# Nanobody edits against a bacterial GIY-YIG domain-containing protein

A phenylalanine on a helix near the target's C-terminus lay under side chains from both CDR1 and CDR2 of the starting nanobody. The target was a bacterial GIY-YIG domain-containing protein, or possibly one domain of it, and the site also took in a strand that met CDR1, CDR3 and the framework. All structures and changes in binding described here were computed, and none was tested by experiment.

Target sequence: MWYVYVLISEMDGRRYIGCSGDLQRRMREHEDGMVASTRARRPLKLIHTEQFGSRIDAMKREKFFKTGKGREFLKLSGF

Starting nanobody: QVQLVESGGGLVQAGGSLRLSCAASGFTVSKYLMYWYRQAPGKEREWVAAIAQREDPTEYADSVKGRFTISRDNAKNTVYLQMNSLKPEDTAVYYCYVFLGRPYWGQGTQVTVSA

Predicted complex (target, then binder):
Amino acid sequence: MWYVYVLISEMDGRRYIGCSGDLQRRMREHEDGMVASTRARRPLKLIHTEQFGSRIDAMKREKFFKTGKGREFLKLSGF
Amino acid sequence: QVQLVESGGGLVQAGGSLRLSCAASGFTVSKYLMYWYRQAPGKEREWVAAIAQREDPTEYADSVKGRFTISRDNAKNTVYLQMNSLKPEDTAVYYCYVFLGRPYWGQGTQVTVSA
């Protein structure tokens, strides 16, 4: 099972989007400062997830959320 | 307490149509991003359709674009999935989904499309 997830940084109020095959471990890695791109933005809050049966589909969805259309969809979803 | 209850599934011939309903309680559907997922036998759950809270923009998986339509009725606190031009590969249990600090799933409704 693969996940696309959305975090909100309590430091800067901005979202971070990622994907993982092990959501619980990945959340711990973010919390522990093991992810360079979010280390300085802690604390982070998990505010949304989507599930996927494949890594490729999760990566495609993550990429979509990083486009202008994808960002607009997230904004209109309250993220 | 949050509940999602799906209904409207059944047996239908290929090319036919069904409308699924997801009755929600414990939260207001118009305030959240709502989803339909499906799970075919022996497969993982897969995302099918989503509807955002503001201005009701929608997103669809490529496999259902042009055939399925997600909508909601805020007065009934209910989300719908209109499924047209059904194919045998659409056979699955269909689930309603929302994230409210954690994932919430309905019990699912079975859709079976015969050749």

Residues were numbered sequentially along each chain, without an antibody numbering scheme. The helix presented target Phe73, Leu76 and Ser77, and the strand included target Leu46 to Gln51. Each mutant was made from the working design, the best nanobody up to that point, and compared with it.

1. The edit p.Ala52Gly, in CDR2, made predicted binding stronger. The alanine had rested against target Phe73, Leu76 and Ser77, whereas glycine only grazed them. Meanwhile, binder Leu33 gained a contact with target Phe79, which may have outweighed the lost packing. This mutant became the working design.

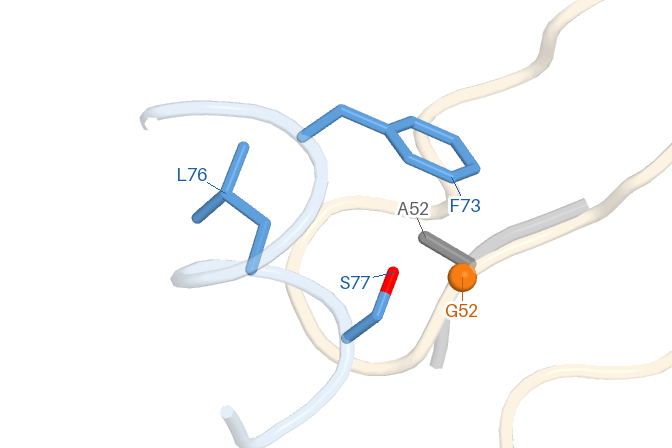
The edit p.Ala52Gly beside target Phe73, Leu76 and Ser77, with the old side chain in gray, the new in orange and target residues in blue. These views use one predicted model apiece and draw its polar contacts as dashes; the description keeps to bonds found in a majority of the models.

2. With p.Leu33Asn, in CDR1, predicted binding was far weaker. The leucine had nestled among target His48, Phe73, Ser77 and Phe79. The mutant could not be placed reliably on the target, so its contacts were unknown, but a polar amide probably suited this largely aromatic patch poorly. Leucine stayed.

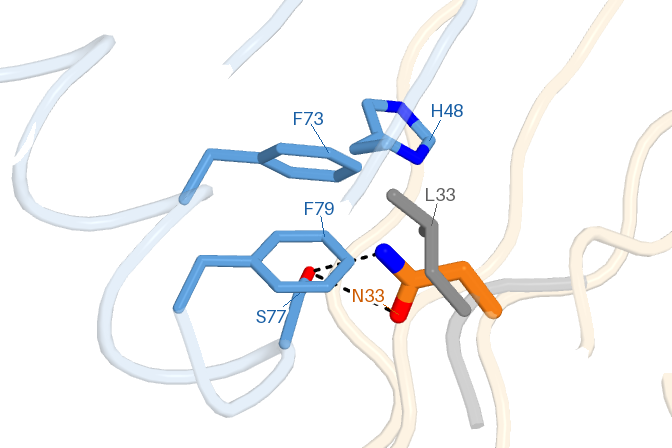
The edit p.Leu33Asn with target His48, Phe73, Ser77 and Phe79.

3. Combining p.Gly52Leu and p.Pro57Ile in CDR2 with p.Tyr97Phe and p.Phe99Leu in CDR3 gave much weaker predicted binding. Binder Gly52 and Pro57 had faced target Phe73 and Leu76, binder Tyr97 had hydrogen-bonded to target Thr49, and binder Phe99 had covered target Leu46 to Thr49. No trustworthy model of the complex emerged, and no single edit could be blamed. None was kept.

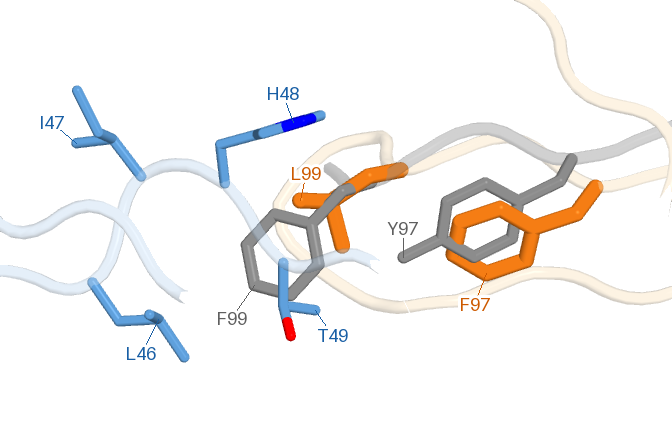
The edits p.Phe99Leu and p.Tyr97Phe along target Leu46, Ile47, His48 and Thr49.

4. The CDR2 edit p.Thr58Ser led to weaker predicted binding. Serine retained the hydroxyl but lacked threonine's methyl branch. Both residues only brushed target Phe73, so the contacts did not explain the loss. The working design kept threonine.

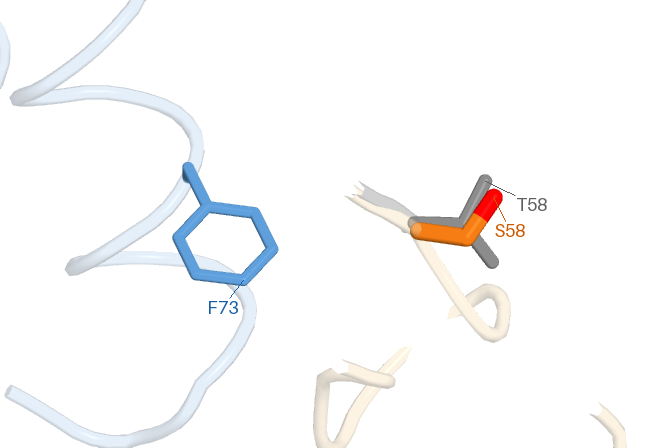
The edit p.Thr58Ser near target Phe73.

5. After p.Tyr35Leu, in CDR1, predicted binding was far stronger. The tyrosine had lain against target His48 and Glu50 and hydrogen-bonded to both, while leucine kept only the packing with Glu50. However, binder Trp47, in the framework, now touched that glutamate and formed a hydrogen bond to it. Removing the bulky ring may have let the glutamate pair with a better-placed partner. The edit was carried forward.

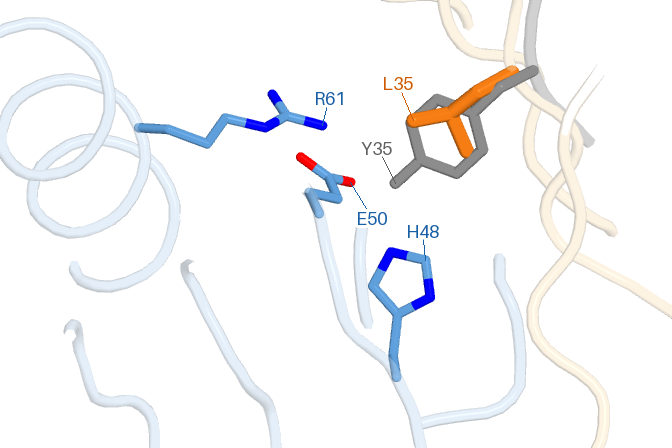
The edit p.Tyr35Leu with target His48, Glu50 and Arg61.

6. A mutant carrying p.Leu35Ile, p.Arg54Tyr, p.Thr58Ser and p.Tyr97Phe, spread over all three CDRs, had far weaker predicted binding. Binder Tyr54 still leaned on target Leu76 but lacked the arginine's hydrogen bonds to the backbone of target Lys75 and Leu76. Binder Phe97, having no hydroxyl, lost the bonds to target Thr49. Contacts at binder positions 35 and 58 were unchanged. The missing hydrogen bonds were a plausible cause, though the serine edit had also been unfavorable alone. The set was dropped.

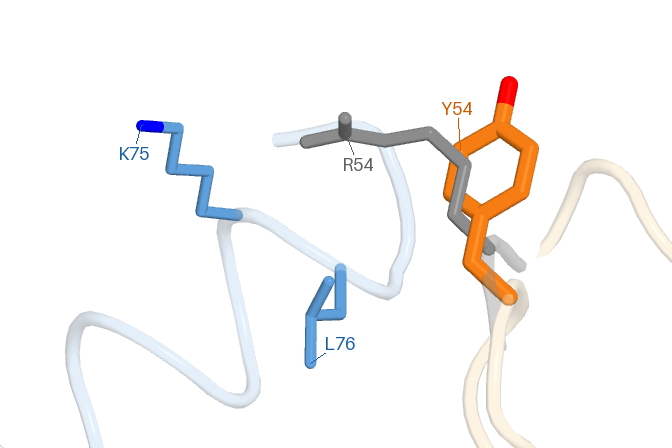
The edit p.Arg54Tyr beside target Lys75 and Leu76.

7. Together, p.Tyr32Asn in CDR1 and p.Gly52Ala, p.Gln53Ala and p.Glu55Gly in CDR2 made predicted binding stronger. The restored binder Ala52 sat against target Phe73 and Leu76. Binder Ala53 kept the packing with target Ser77 and made a backbone hydrogen bond to it, replacing the glutamine's backbone bond to target Leu76. Binder Asn32 and Gly55 made no lasting contact, and their predecessors had made little or none. Binder Leu33 lost its contact with target Ser77, and binder Arg54 its bond to target Lys75. CDR2 may have fitted the helix better overall, but no edit could be credited alone. All four entered the working design.

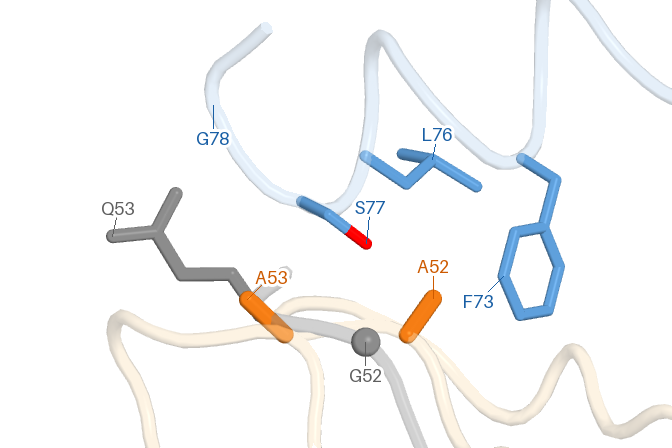
The edits p.Gln53Ala and p.Gly52Ala with target Phe73, Leu76, Ser77 and Gly78.

8. Repeated in this new background, p.Leu33Asn again left predicted binding far weaker. Asparagine touched target His48 and Phe73 and hydrogen-bonded to target Ser77, but no longer reached target Phe79. CDR2 also loosened: binder Ala52 came off target Leu76, and binder Ala53 and Arg54 lost their backbone bonds to the helix. The new polar bond apparently could not replace leucine's nonpolar fit, and the edit was discarded.

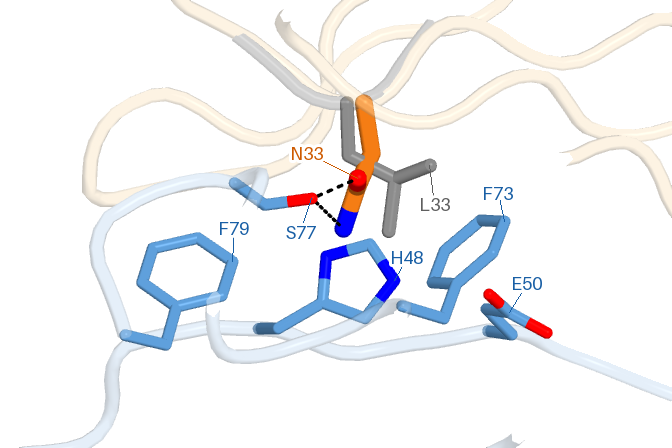
The edit p.Leu33Asn among target His48, Glu50, Phe73, Ser77 and Phe79.

9. At the same position, p.Leu33Phe gave weaker predicted binding. The ring kept leucine's contacts with target His48, Phe73 and Phe79 and added target Phe65 and Ser77. Wider contact brought no benefit, perhaps because a large, rigid ring fitted the space less comfortably. Leucine was retained.

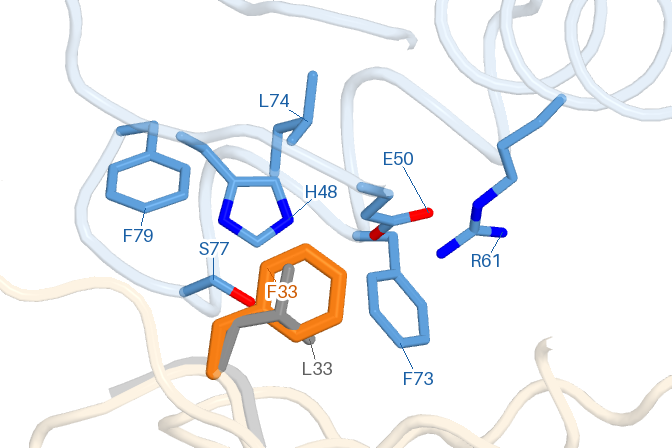
The edit p.Leu33Phe with target residues including His48, Phe73, Ser77 and Phe79.

10. With p.Phe99Tyr, in CDR3, predicted binding was about the same. Either ring lay along target Leu46, Ile47, His48 and Thr49, and the added hydroxyl found no partner on the target. A salt bridge appeared elsewhere, between binder Asp62 and target Lys60, without evident benefit. The working design was left as it was.

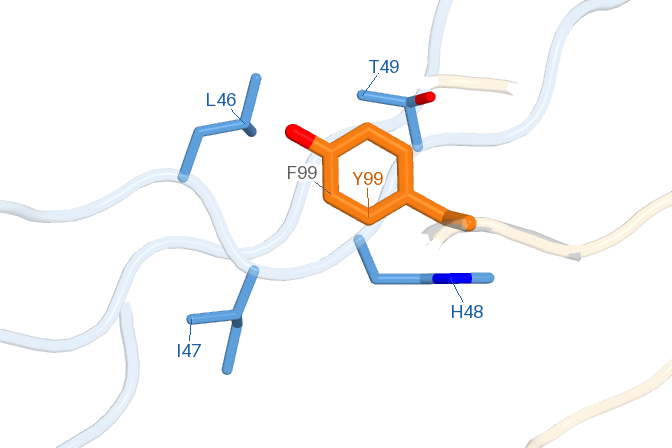
The edit p.Phe99Tyr along target Leu46, Ile47, His48 and Thr49.

11. The edits p.Leu33Ile, p.Ala52Asn, p.Glu59Thr and p.Phe99Tyr jointly made predicted binding much weaker. Binder Ile33 and Tyr99 preserved the earlier packing, with the isoleucine also reaching target Ser77. In CDR2, binder Thr59 gained a hydrogen bond to target Arg61 but gave up target Phe73. Target Leu76 lost its packing with binder positions 52 and 57 and its backbone bond to binder Arg54. That looser hold on the helix may have caused the decline, although the edits could not be separated. None was adopted.

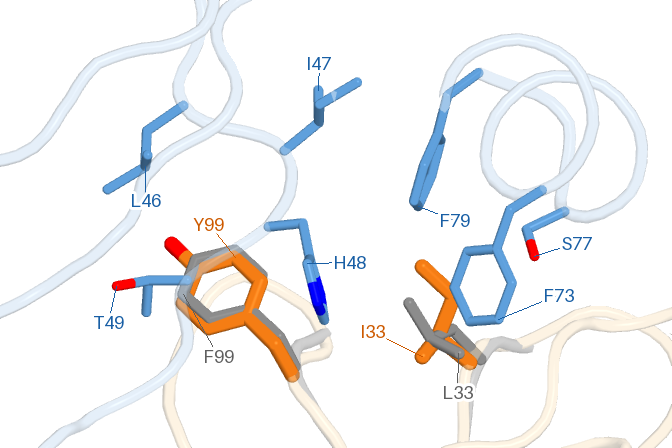
The edits p.Leu33Ile and p.Phe99Tyr with target Leu46 to Thr49, Phe73, Ser77 and Phe79.

12. For p.Leu33Tyr, predicted binding was far weaker. Tyrosine kept leucine's partners, added packing with target Glu50 and Ser77, and hydrogen-bonded to target Glu50 and Arg61. Binder Trp47, however, lost both its bond and its packing with that glutamate. The hydroxyl seemed to compete with the tryptophan, which could explain why tyrosine cost more than phenylalanine. The edit was not kept.

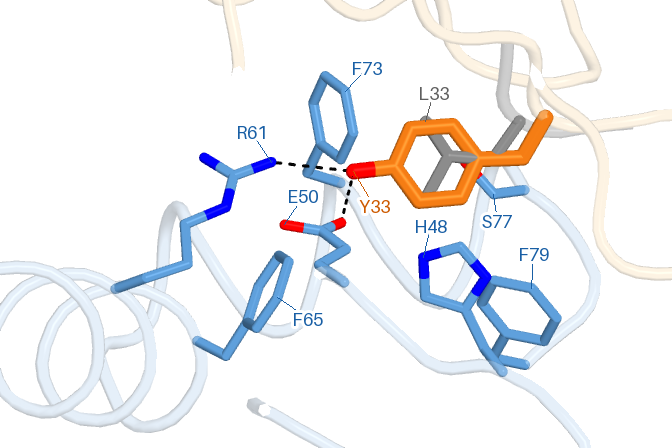
The edit p.Leu33Tyr with target residues including His48, Glu50, Arg61 and Phe73.

13. The edit p.Leu33Arg resulted in much weaker predicted binding. The modeling settled on no dependable arrangement of the two proteins. A long, charged side chain was probably hard to bury where leucine had met target His48, Phe73 and Phe79, and leucine remained.

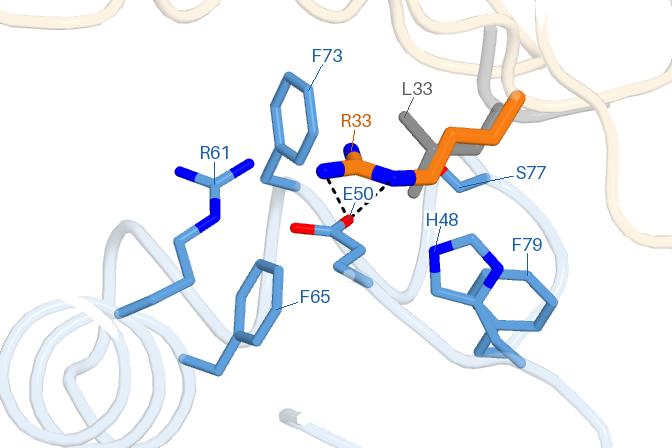
The edit p.Leu33Arg with target residues including His48, Arg61, Phe73 and Phe79.

14. In CDR3, p.Tyr97Leu made predicted binding weaker. The tyrosine had hydrogen-bonded to both the backbone and the side chain of target Thr49, while the shorter, nonpolar leucine made no persistent contact. Losing those bonds was the likely cost, despite a salt bridge gained between binder Asp62 and target Lys60. Tyrosine stayed in the working design.

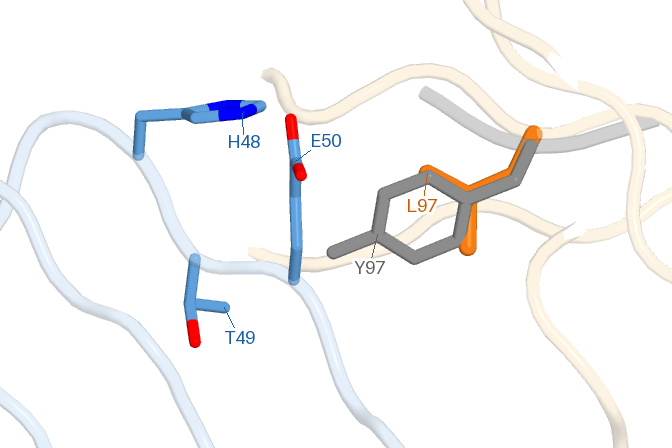
The edit p.Tyr97Leu near target His48, Thr49 and Glu50.

15. The CDR2 edit p.Pro57Thr left predicted binding essentially unchanged. Proline had touched target Phe73 and Leu76, whereas threonine reached only the former. Binder Ala52 also lost target Leu76, and binder Asp62 again paired with target Lys60. Some packing on the helix thus seemed dispensable while the CDR2 backbone bonds held. Proline was retained.

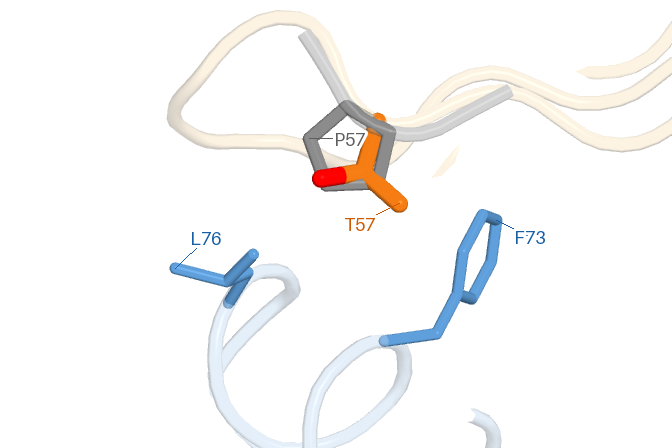
The edit p.Pro57Thr beside target Phe73 and Leu76.

16. After p.Leu35Val, in CDR1, predicted binding was much as before. Valine hardly reached target Glu50, against which leucine had packed, but binder Trp47 kept its bond there and binder Leu33 regained target Ser77. This fitted the idea that binder position 35 mainly needed to leave room around the glutamate. The edit was not carried forward.

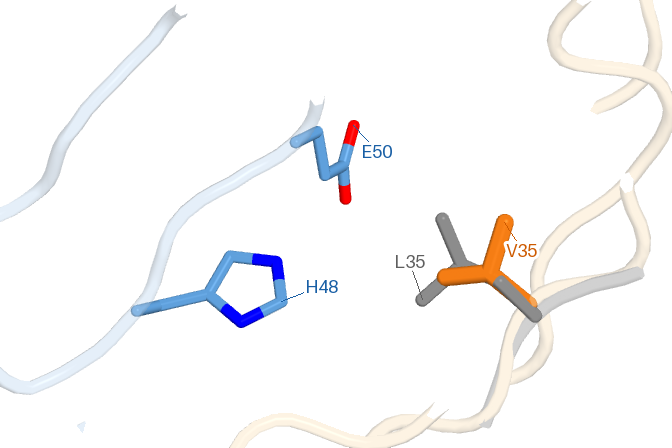
The edit p.Leu35Val near target His48 and Glu50.

17. With p.Leu33Phe, p.Arg54Ala, p.Tyr97Lys and p.Pro103Asn combined, predicted binding was far weaker. Binder Phe33 again added target Phe65 and Ser77, and binder Ala54 preserved the backbone bond to target Leu76, although binder Ala52 lost its packing there. In CDR3, binder Lys97 bonded only to the backbone of target Thr49, binder Asn103 gained a bond to that threonine, and binder Phe99 slipped off it. The phenylalanine edit had been unfavorable alone and probably contributed, but each edit's share was unresolved. The mutant was set aside.

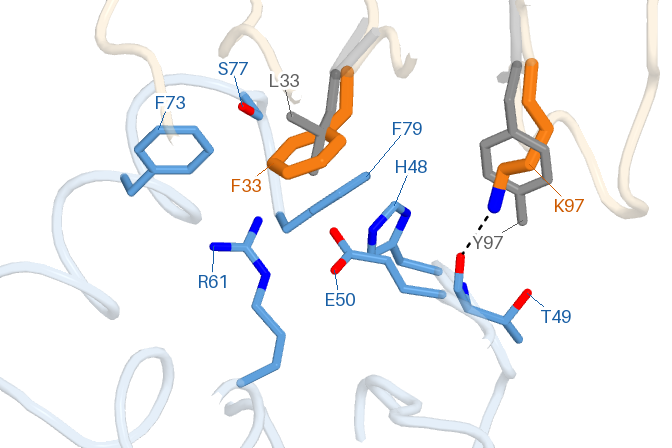
The edits p.Leu33Phe and p.Tyr97Lys with target residues including His48, Thr49, Phe73 and Phe79.

The best design overall was mutant 7, with a confidently modeled interface and far stronger predicted binding than the starting nanobody. It differed from the start by p.Tyr32Asn, p.Tyr35Leu, p.Gln53Ala and p.Glu55Gly, since position 52 had returned to alanine.

Final nanobody: QVQLVESGGGLVQAGGSLRLSCAASGFTVSKNLMLWYRQAPGKEREWVAAIAARGDPTEYADSVKGRFTISRDNAKNTVYLQMNSLKPEDTAVYYCYVFLGRPYWGQGTQVTVSA

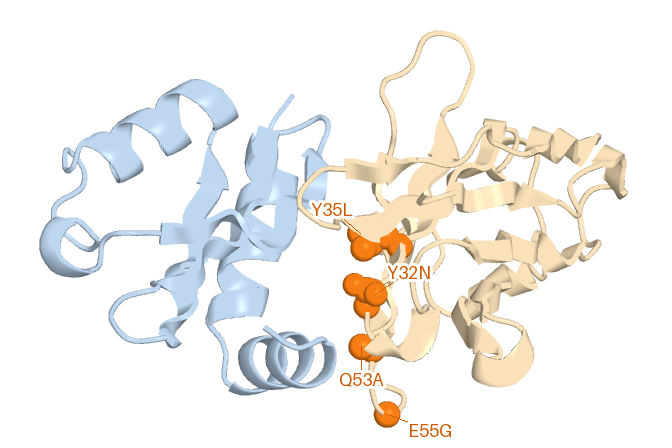
The whole final complex, with the target in pale blue, the binder in pale orange and side chains that differ from the start as orange spheres.

Against this target, the predictions favored a medium-sized nonpolar side chain, leucine, at binder position 33, facing target His48, Phe73 and Phe79. At binder position 35 they favored leucine or valine, with binder Trp47 hydrogen-bonded to target Glu50. Along the strand, they favored binder Tyr97 for its bonds to target Thr49 and accepted either phenylalanine or tyrosine at binder position 99. Framework Tyr37 and Trp105 contacted target Gln51 but were never varied. On the helix, the favored design had small residues at binder positions 52 and 53 and CDR2 backbone bonds to target Leu76 and Ser77, while binder position 57 tolerated proline or threonine.

The predictions disfavored polar, charged or aromatic replacements for binder Leu33, as well as tyrosine at binder position 35, serine at 58 and leucine at 97. Larger residues at binder position 52 also fared poorly, though they were tried only alongside other edits. Extra hydrogen bonds did not make predicted binding stronger when they came at the expense of the CDR2 backbone's hold on the helix or the pairing of binder Trp47 with target Glu50.